Student: How does a binder grip a surface that mixes greasy side chains, histidines and a strand whose backbone needs hydrogen-bond partners? That is the problem at this site on a glycosyltransferase from Bacillales.

The target sequence, possibly a single domain, is: MNVKKILFISDHGDPLAKLGGEQAGGQNNYVKQLATYLADMGLVIDVVTHWSDEKTPQIEAFGKSCRVIRIAAGRKGFVPKAEIADMLDDFYQEMDGLLPLEDYDIIHSHYWMSGLLGLSVKVAYGLPLVHTSHSLGIAKA

The starting minibinder, 82 residues long, is: MTLEERVQRVNALIQLALALKAENGDDDEELDKILEKLMKKYANLLDEAAKEGKVIIIFPFNDASVDDLVEFMKEVEEEEEQ

In silico complex, binder last:
């Protein structure tokens, strides 16, 4: 297996966010579980998300070989989903500055806004991209 | 099936299995086994996608069912008997 390091982009869904509201439900758990299972198989998983809780560290390890990287994009703390779209350029620039994006084997983006970030990485570095455009299917099994 | 279709199918089944596990609780050994097989298949599909250099877009489908999980497990069992 040639894929060893995967970049997950989940800009409004922190995989380690506490489950207590509707927004923290299915996507966060899906991203967390997928990353954790892949890491148990020997892959390295970096998950990039917005820094919505100022009390969390910028980089936090979880599972066997997973970590979440939190991007302020000029603004830590809660940002309504609709306003995060205005921060995408800053988000990309900060992510590119923090991570050696060219070293990932594939990008896995979640949601349309993260898909735009994933496409920007693909255009800049030529990486393969898998994108999930909607996570609501988890709730409707 | 194309690579995109295979990725789509396995992803949909992972989402369904995770939803069922959340409903049934963490001690469902059959769902854990199913998830392990699904995740293994998905990792191999990501490796194929990287080798082919493709962009794959996954649209959620609401029509995945328990029958689809059963069919997937039959396919895995046949492969493992080889």
């Amino acid at each position: 297996m040639n894929v060893k390091k995967i970049l997950f982009i989940s800009d409004h869904g922190d995989p380690l966010a506490k489950l207590g509201g509707e927004q923290a439900g299915g996507q966060n758990n899906y991203v967390k579980q997928l990353a954790t299972y892949l890491a148990d198989m020997g892959l390295v998983i970096d998950v990039v998300t917005h820094w919505s809780d100022e009390k969390t560290p910028q980089i936090e390890a979880f599972g066997k070989s997973c970590r979440v990287i939190r991007i302020a994009a000029g603004r830590k703390g809660f940002v309504p989903k609709a306003e995060i779209a205005d921060m995408l350029d800053d988000f990309y620039q900060e992510m590119d500055g923090l991570l050696p994006l060219e070293d990932y084997d594939i990008i896995h983006s979640h949601y349309w806004m993260s898909g735009l970030l994933g496409l920007s990485v693909k255009v800049a570095y030529g990486l393969p991209l898998v994108h999930t455009s909607h996570s609501l299917g988890i709730a409707k099994a | 099936m194309t690579l995109e279709e295979r990725v789509q199918r396995v992803n949909a089944l992972i989402q369904l299995a995770l939803a069922l596990k959340a409903e049934n609780g963490d001690d469902d050994e059959e769902l854990d086994k199913i998830l392990e097989k699904l995740m293994k298949k998905y990792a191999n599909l990501l490796d194929e996608a990287a080798k082919e250099g493709k962009v794959i877009i996954i649209f959620p489908f609401n029509d995945a069912s328990v029958d689809d999980l059963v069919e997937f497990m039959k396919e895995v069992e046949e492969e493992e008997e080889q």

Tutor: All structures and outcomes here are computed predictions, not experimental findings. The binder starts with its first two helices against the target, and its strand paired with the target's strand from L129 to S133. Each mutant is compared with the parent, the best design so far.

Student: What does Q15W+K40F do? Binder Q15 rests on target Y30, and binder K40 on target M41.

Tutor: The pair is predicted to be neutral, so the parent stays. W15 keeps target Y30 and reaches G26 and Q27, while F40 still meets target M41. The extra aromatic surface brings no evident gain.

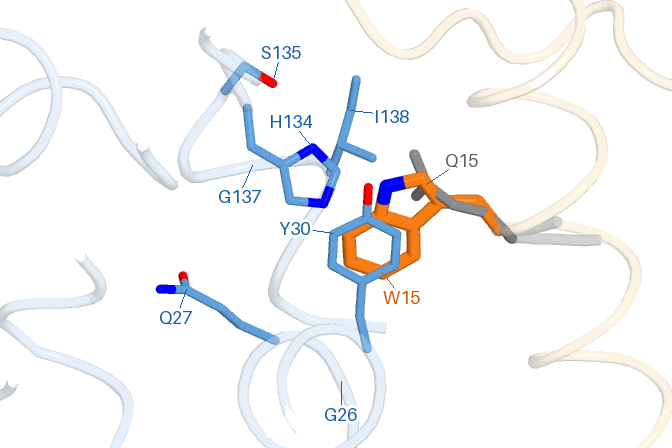
Q15W, with the old side chain gray, the new one orange, and target residues including G26, Q27 and Y30 blue. Here and below, any dashes link polar atoms that lie close in one sampled model; the text goes by what most predictions agree on, which may be fewer bonds.

Student: And L46F+I57L? Binder L46, in the second helix, touches target H108 and V130, while I57, in the binder's strand, grazes target H131.

Tutor: This mutant ranks lower and is dropped. F46 adds target I6, L38 and I106, and L57 settles against target H131, but binder D47 loses its packing against target V3. The ring may nudge the helix, though either edit could be responsible.

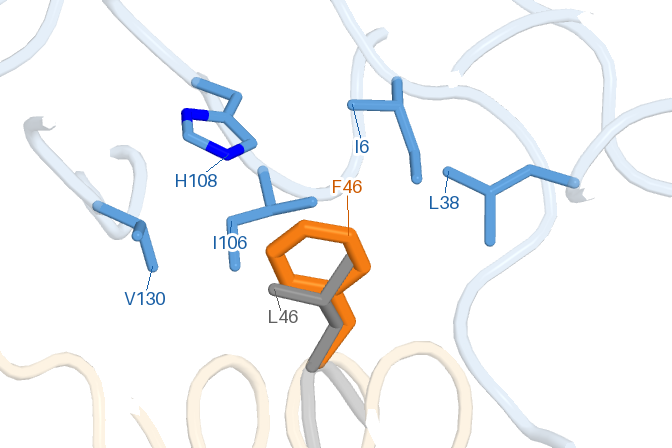
L46F among target I6, L38, I106, H108 and V130.

Student: What about L46Y+G53Q? Binder L46 again starts on target H108 and V130, and the binder's loop residue G53 skims target K122 and P128.

Tutor: It ranks level with the parent, which stays. Y46 reaches target V3, I6, L38 and I106 and hydrogen-bonds to H108. However, binder Y42 loses its own bond to that histidine, and binder A43 leaves target M1 and M41, so gains and losses may cancel. Q53 makes only glancing contacts.

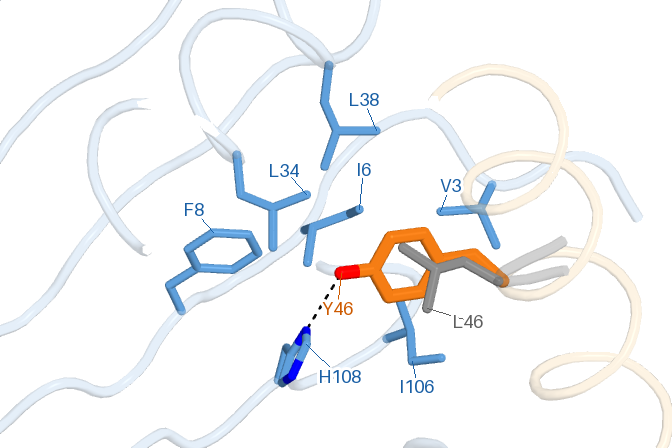
L46Y with target V3, I6, L38, I106 and H108.

Student: How does G53S+K54R fare? In the binder's loop, G53 lightly touches target K122 and P128, and K54 brushes target P128 and L129.

Tutor: The edits are computed to be neutral and are not kept. S53 remains peripheral, while R54 forms a backbone hydrogen bond with target L129. That added pairing is apparently insufficient here.

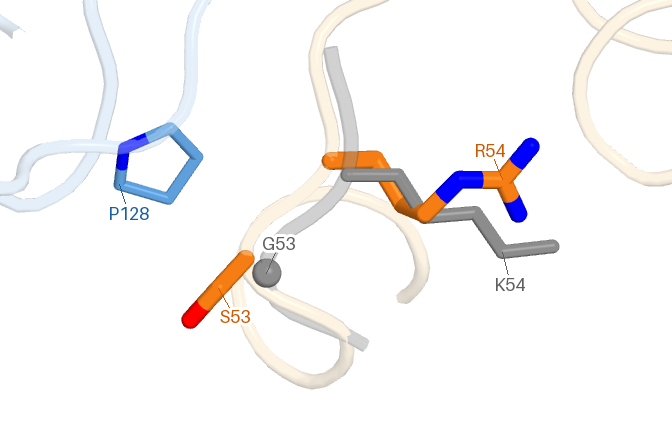
G53S+K54R beside target P128.

Student: What happens with M39A+K54A? Binder M39 lies against target L34 and Y37, and K54 has those faint contacts with target P128 and L129.

Tutor: This mutant ranks higher and becomes the parent. A39 retains target Y37, and A54 pairs its backbone with target L129. Binder K21 now hydrogen-bonds to target Y37, binder E36 leans on that ring, and binder L46 reaches target I106, although binder D47 loses packing against target N2. Smaller side chains may let the binder settle better, but neither edit can take the credit alone.

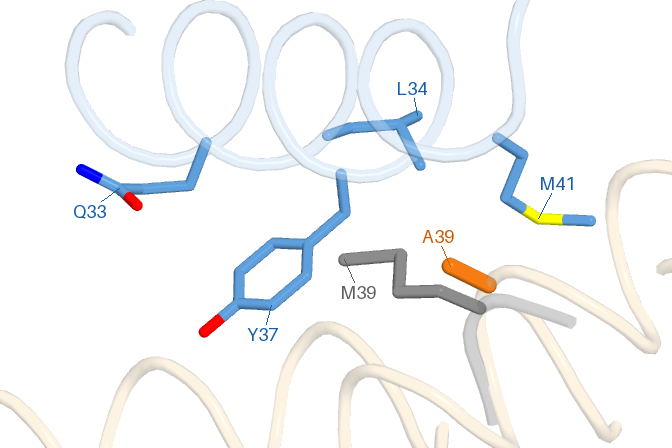
M39A facing target Q33, L34, Y37 and M41.

Student: And I57M alone? Binder I57 only grazes target H131.

Tutor: It is predicted to be harmless, without displacing the parent. M57 lies more fully against target H131, which suggests that closer contact there is worth little.

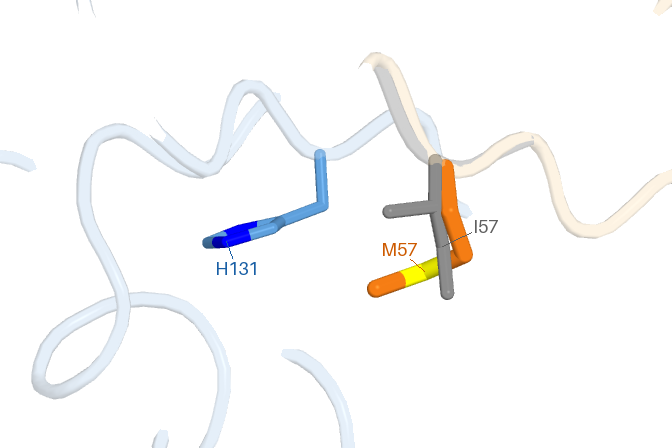
I57M next to target H131.

Student: Binder Y42 touches target L34 and H108 and hydrogen-bonds to the histidine. What does Y42F do?

Tutor: The ranking hardly moves, and tyrosine stays. F42 loses the hydrogen bond but still contacts both target residues, so the hydroxyl appears dispensable.

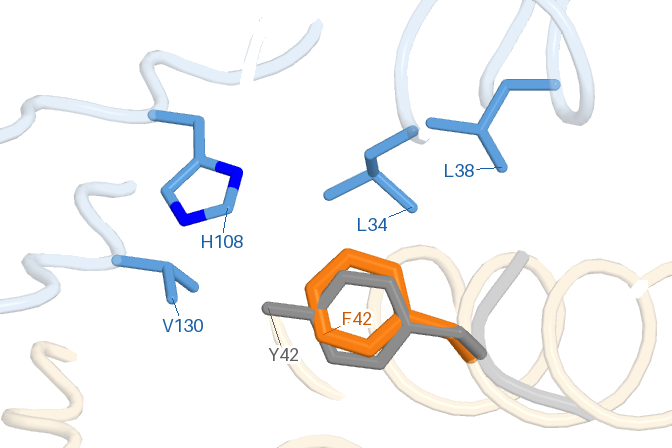
Y42F with target L34, L38, H108 and V130.

Student: What about L46Y by itself? In this parent, binder L46 sits against target I106 and V130.

Tutor: The edit is predicted to be neutral and is left behind. Y46 spreads to target V3, I6 and L38 and bonds to H108, while binder Y42 loses its bond there. Binder A43 and D47 also lose target M1. The larger ring seems to trade one set of contacts for another.

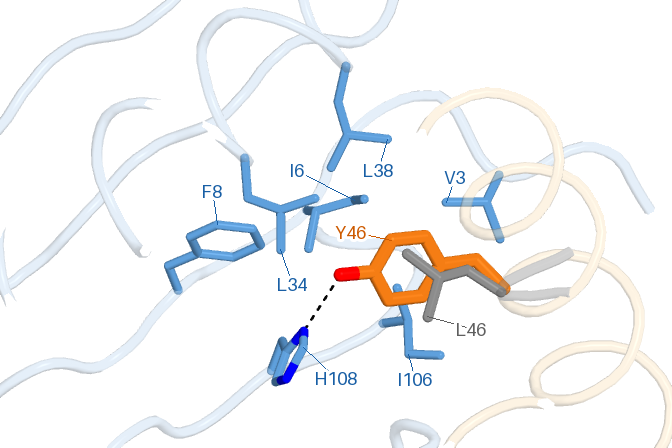
L46Y amid target V3, I6, L38, I106 and H108.

Student: And Y42E, replacing the binder ring that meets target L34 and H108?

Tutor: That is computed to be unfavorable, so Y42 remains. E42 scarcely reaches either target residue, though binder P60 gains target S133. Since phenylalanine is tolerated, the likely cost is losing the ring and putting a charge beside nonpolar surface.

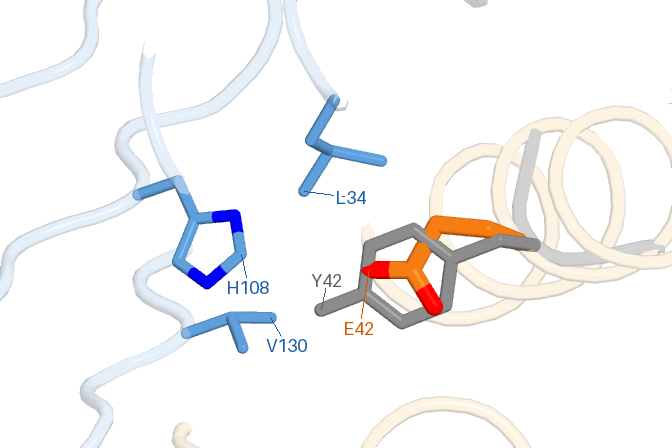
Y42E near target L34, H108 and V130.

Student: What comes of D32N+G53N? Binder D32 hydrogen-bonds to target Y37, and G53 skims target K122 and P128.

Tutor: The pair is predicted to be beneficial, and both edits carry forward. N32 keeps the bond to target Y37. N53 hydrogen-bonds to target K122 and the backbone of G126, and binder K21 gains a bond to target Q33. The amide plausibly anchors the loop where serine and glutamine make only light contact, but removing the charge at binder position 32 may also matter.

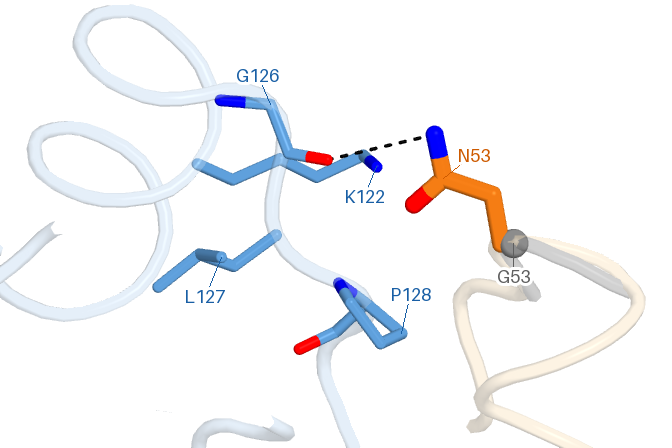
G53N with target K122, G126, L127 and P128.

Student: How about Y42F+K74E? Binder Y42 still meets target L34 and H108, while K74, in the binder's third helix, has no lasting target contact.

Tutor: It performs like the parent in silico and is not adopted. F42 preserves the packing without the hydrogen bond, and E74 stays off the interface. Again, the ring seems to be what counts.

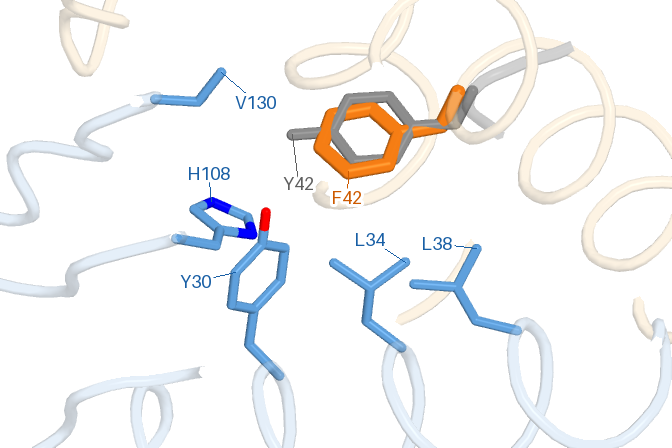
Y42F alongside target Y30, L34, L38 and H108.

Student: And D47Y+N53I? Binder D47 touches target M1 and V3 and bonds to the backbone of N2 and V3. Binder N53 bonds to target K122 and G126.

Tutor: This mutant ranks far lower and is discarded. Y47 covers target M1 through V3 and hydrogen-bonds to N2, but the backbone bonds vanish. I53 exchanges its bonds for contact with target P128. Binder A43 also loses target M41, and binder L46 loses target V130. Removing polar anchors in both places probably explains the drop, though their shares are unknown.

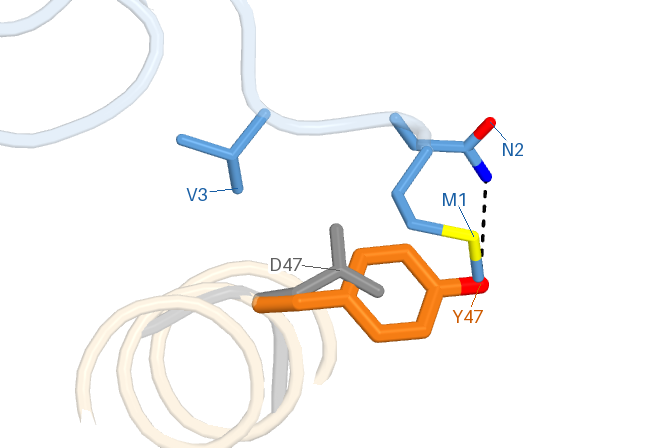
D47Y against target M1, N2 and V3.

Student: Binder P60, just past the strand, rests on target H134. What does P60G do?

Tutor: It outperforms the parent in silico and takes its place. G60 only brushes target S133, H134 and S135. Binder N53 loses its bond to target K122, and binder I58 loses target V130. These contacts do not explain the gain; perhaps glycine frees a backbone that proline constrains.

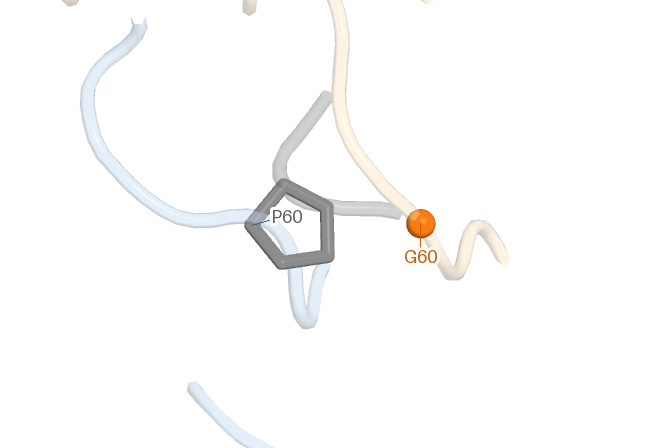
P60G, with the old binder overlaid on the new pose.

Student: What about L46Y+F59D? Binder L46 now contacts target I106, H108 and V130, and binder F59 lies on target H131 and S133.

Tutor: The combination is predicted to be neutral, leaving the parent unchanged. Y46 again reaches further and takes over the bond to target H108 from binder Y42, while binder A43 loses target M1 and M41. D59 hardly meets target S133, and binder N53 regains target K122. These shifts may offset each other.

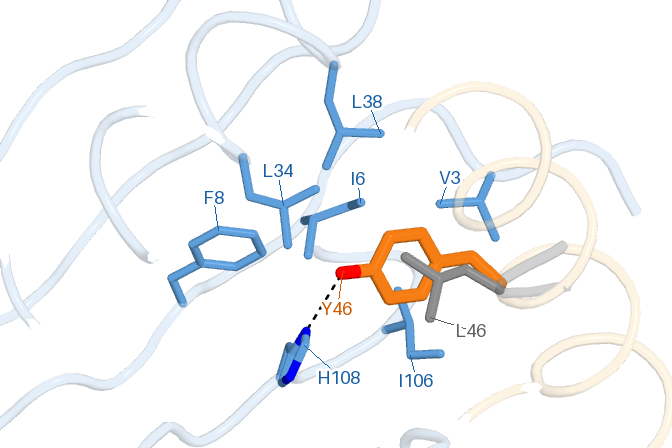
L46Y surrounded by target V3, I6, L38, I106 and H108.

Student: And V55T+F59D? V55, in the binder's strand, touches target K122, and F59 covers target H131 and S133.

Tutor: This one ranks about the same, so neither edit is kept. T55 hydrogen-bonds to target K122 and adds contact with L129, while D59 just skims target S133 and I138. Both mutants containing F59D suggest that this ring is expendable, although the accompanying edits could be compensating.

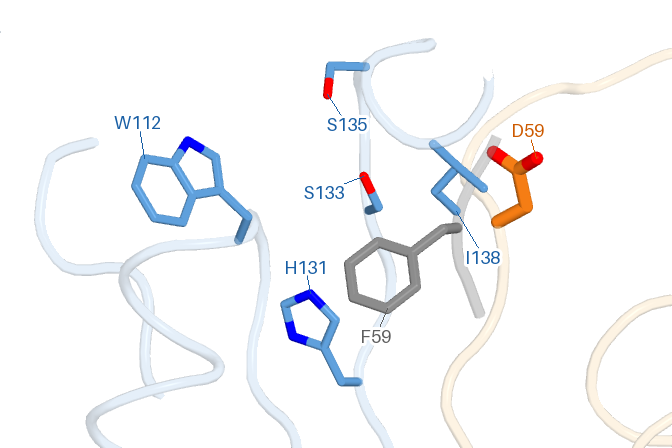
F59D near target H131, S133 and I138.

Student: What does L46R do where binder L46 meets target I106, H108 and V130?

Tutor: It is predicted to be strongly deleterious, and leucine stays. R46 touches target I6 and I106 and bonds to H108, but leaves V130. Binder A43 and D47 lose target M1, and D47 also loses its bond to the backbone of target N2. Because bulky tyrosine is tolerated, burying a charge among hydrophobic residues is a likelier problem than size.

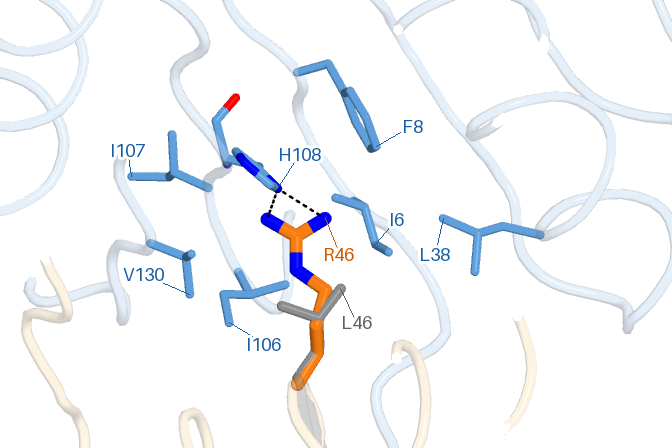
L46R among target I6, I106, H108 and V130.

Student: How does Y42F+I58L fare? Binder Y42 contacts target L34 and H108. Binder I58 touches target T132 and pairs with the backbone of H131 and S133.

Tutor: It underperforms in silico and is set aside. F42 adds target L38, and L58 adds target V130, but the bond to target S133 is no longer between backbones, and binder F59 loses that serine. Y42F is neutral in earlier parents, so I suspect that leucine, lacking isoleucine's strand-favoring beta branch, disturbs the pairing.

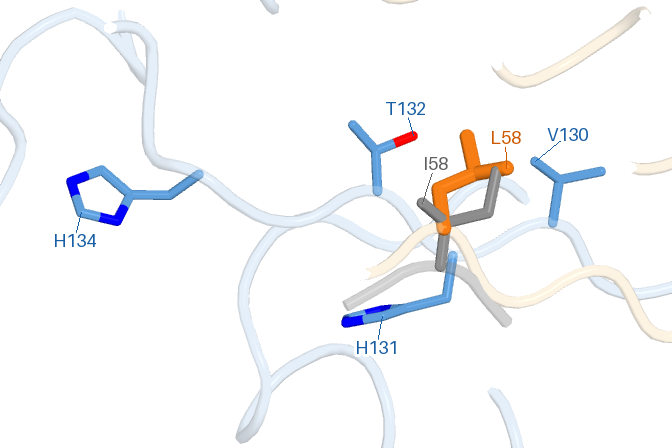
I58L beside target V130, H131, T132 and H134.

Student: And K40Y, where binder K40 leans on target M41?

Tutor: No real change is computed, and lysine stays. Y40 touches the same methionine, as phenylalanine does in the earlier mutant. Lysine's hydrocarbon stem may already supply enough contact.

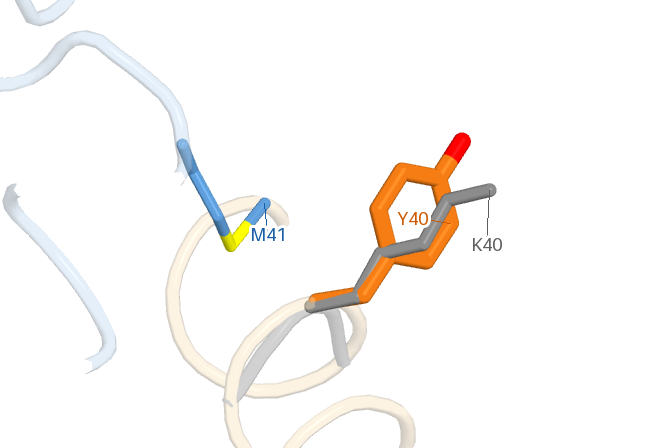
K40Y next to target M41.

Student: What about N53D+F59Y? Binder N53 bonds to the backbone of target G126, and F59 rests on target H131 and S133.

Tutor: The pair is predicted to be harmful, so the parent stands. D53 forms a salt bridge with target K122 but loses G126. Y59 only grazes target S133, though the backbone of binder I58 gains a bond there. Aspartate cannot donate a hydrogen bond as asparagine can, which may matter, but F59Y could contribute too.

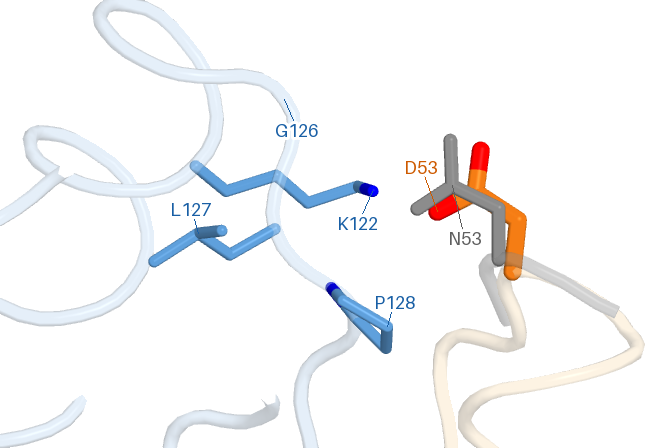
N53D with target K122, G126, L127 and P128.

Student: Which design comes out best overall?

Tutor: The one carrying D32N+M39A+G53N+K54A+P60G. It ranks far higher than the start, and its interface is predicted with confidence.

Its sequence is: MTLEERVQRVNALIQLALALKAENGDDDEELNKILEKLAKKYANLLDEAAKENAVIIIFGFNDASVDDLVEFMKEVEEEEEQ

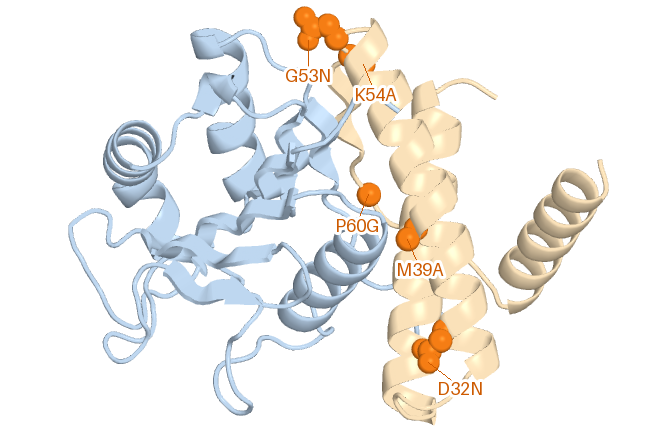
The final complex, with the target pale blue, the binder pale orange, and side chains that differ from the start as orange spheres.

Student: So what does this target want from a binder?

Tutor: The predictions favor a nonpolar center beside a paired strand. Binder position 42 suits an aromatic ring against target L34 and H108, and position 46 suits leucine against target I106, H108 and V130, with tyrosine tolerated. Binder A54, I56 and I58 pair with the backbone of target L129, H131 and S133, and isoleucine appears preferable at 58.

Around that center, they favor polar anchors: binder D47 on the backbone of target N2 and V3, binder N53 on target G126, and binder K21 and N32 on target Y37. Glycine is favored at binder position 60, as are alanines at 39 and 54 taken together.

The predictions argue against glutamate at binder position 42, arginine at 46, and giving up the backbone-binding side chains at 47 and 53 together. Extra bulk at binder positions 15, 40 and 46 brings no predicted gain, even when it touches more of the target.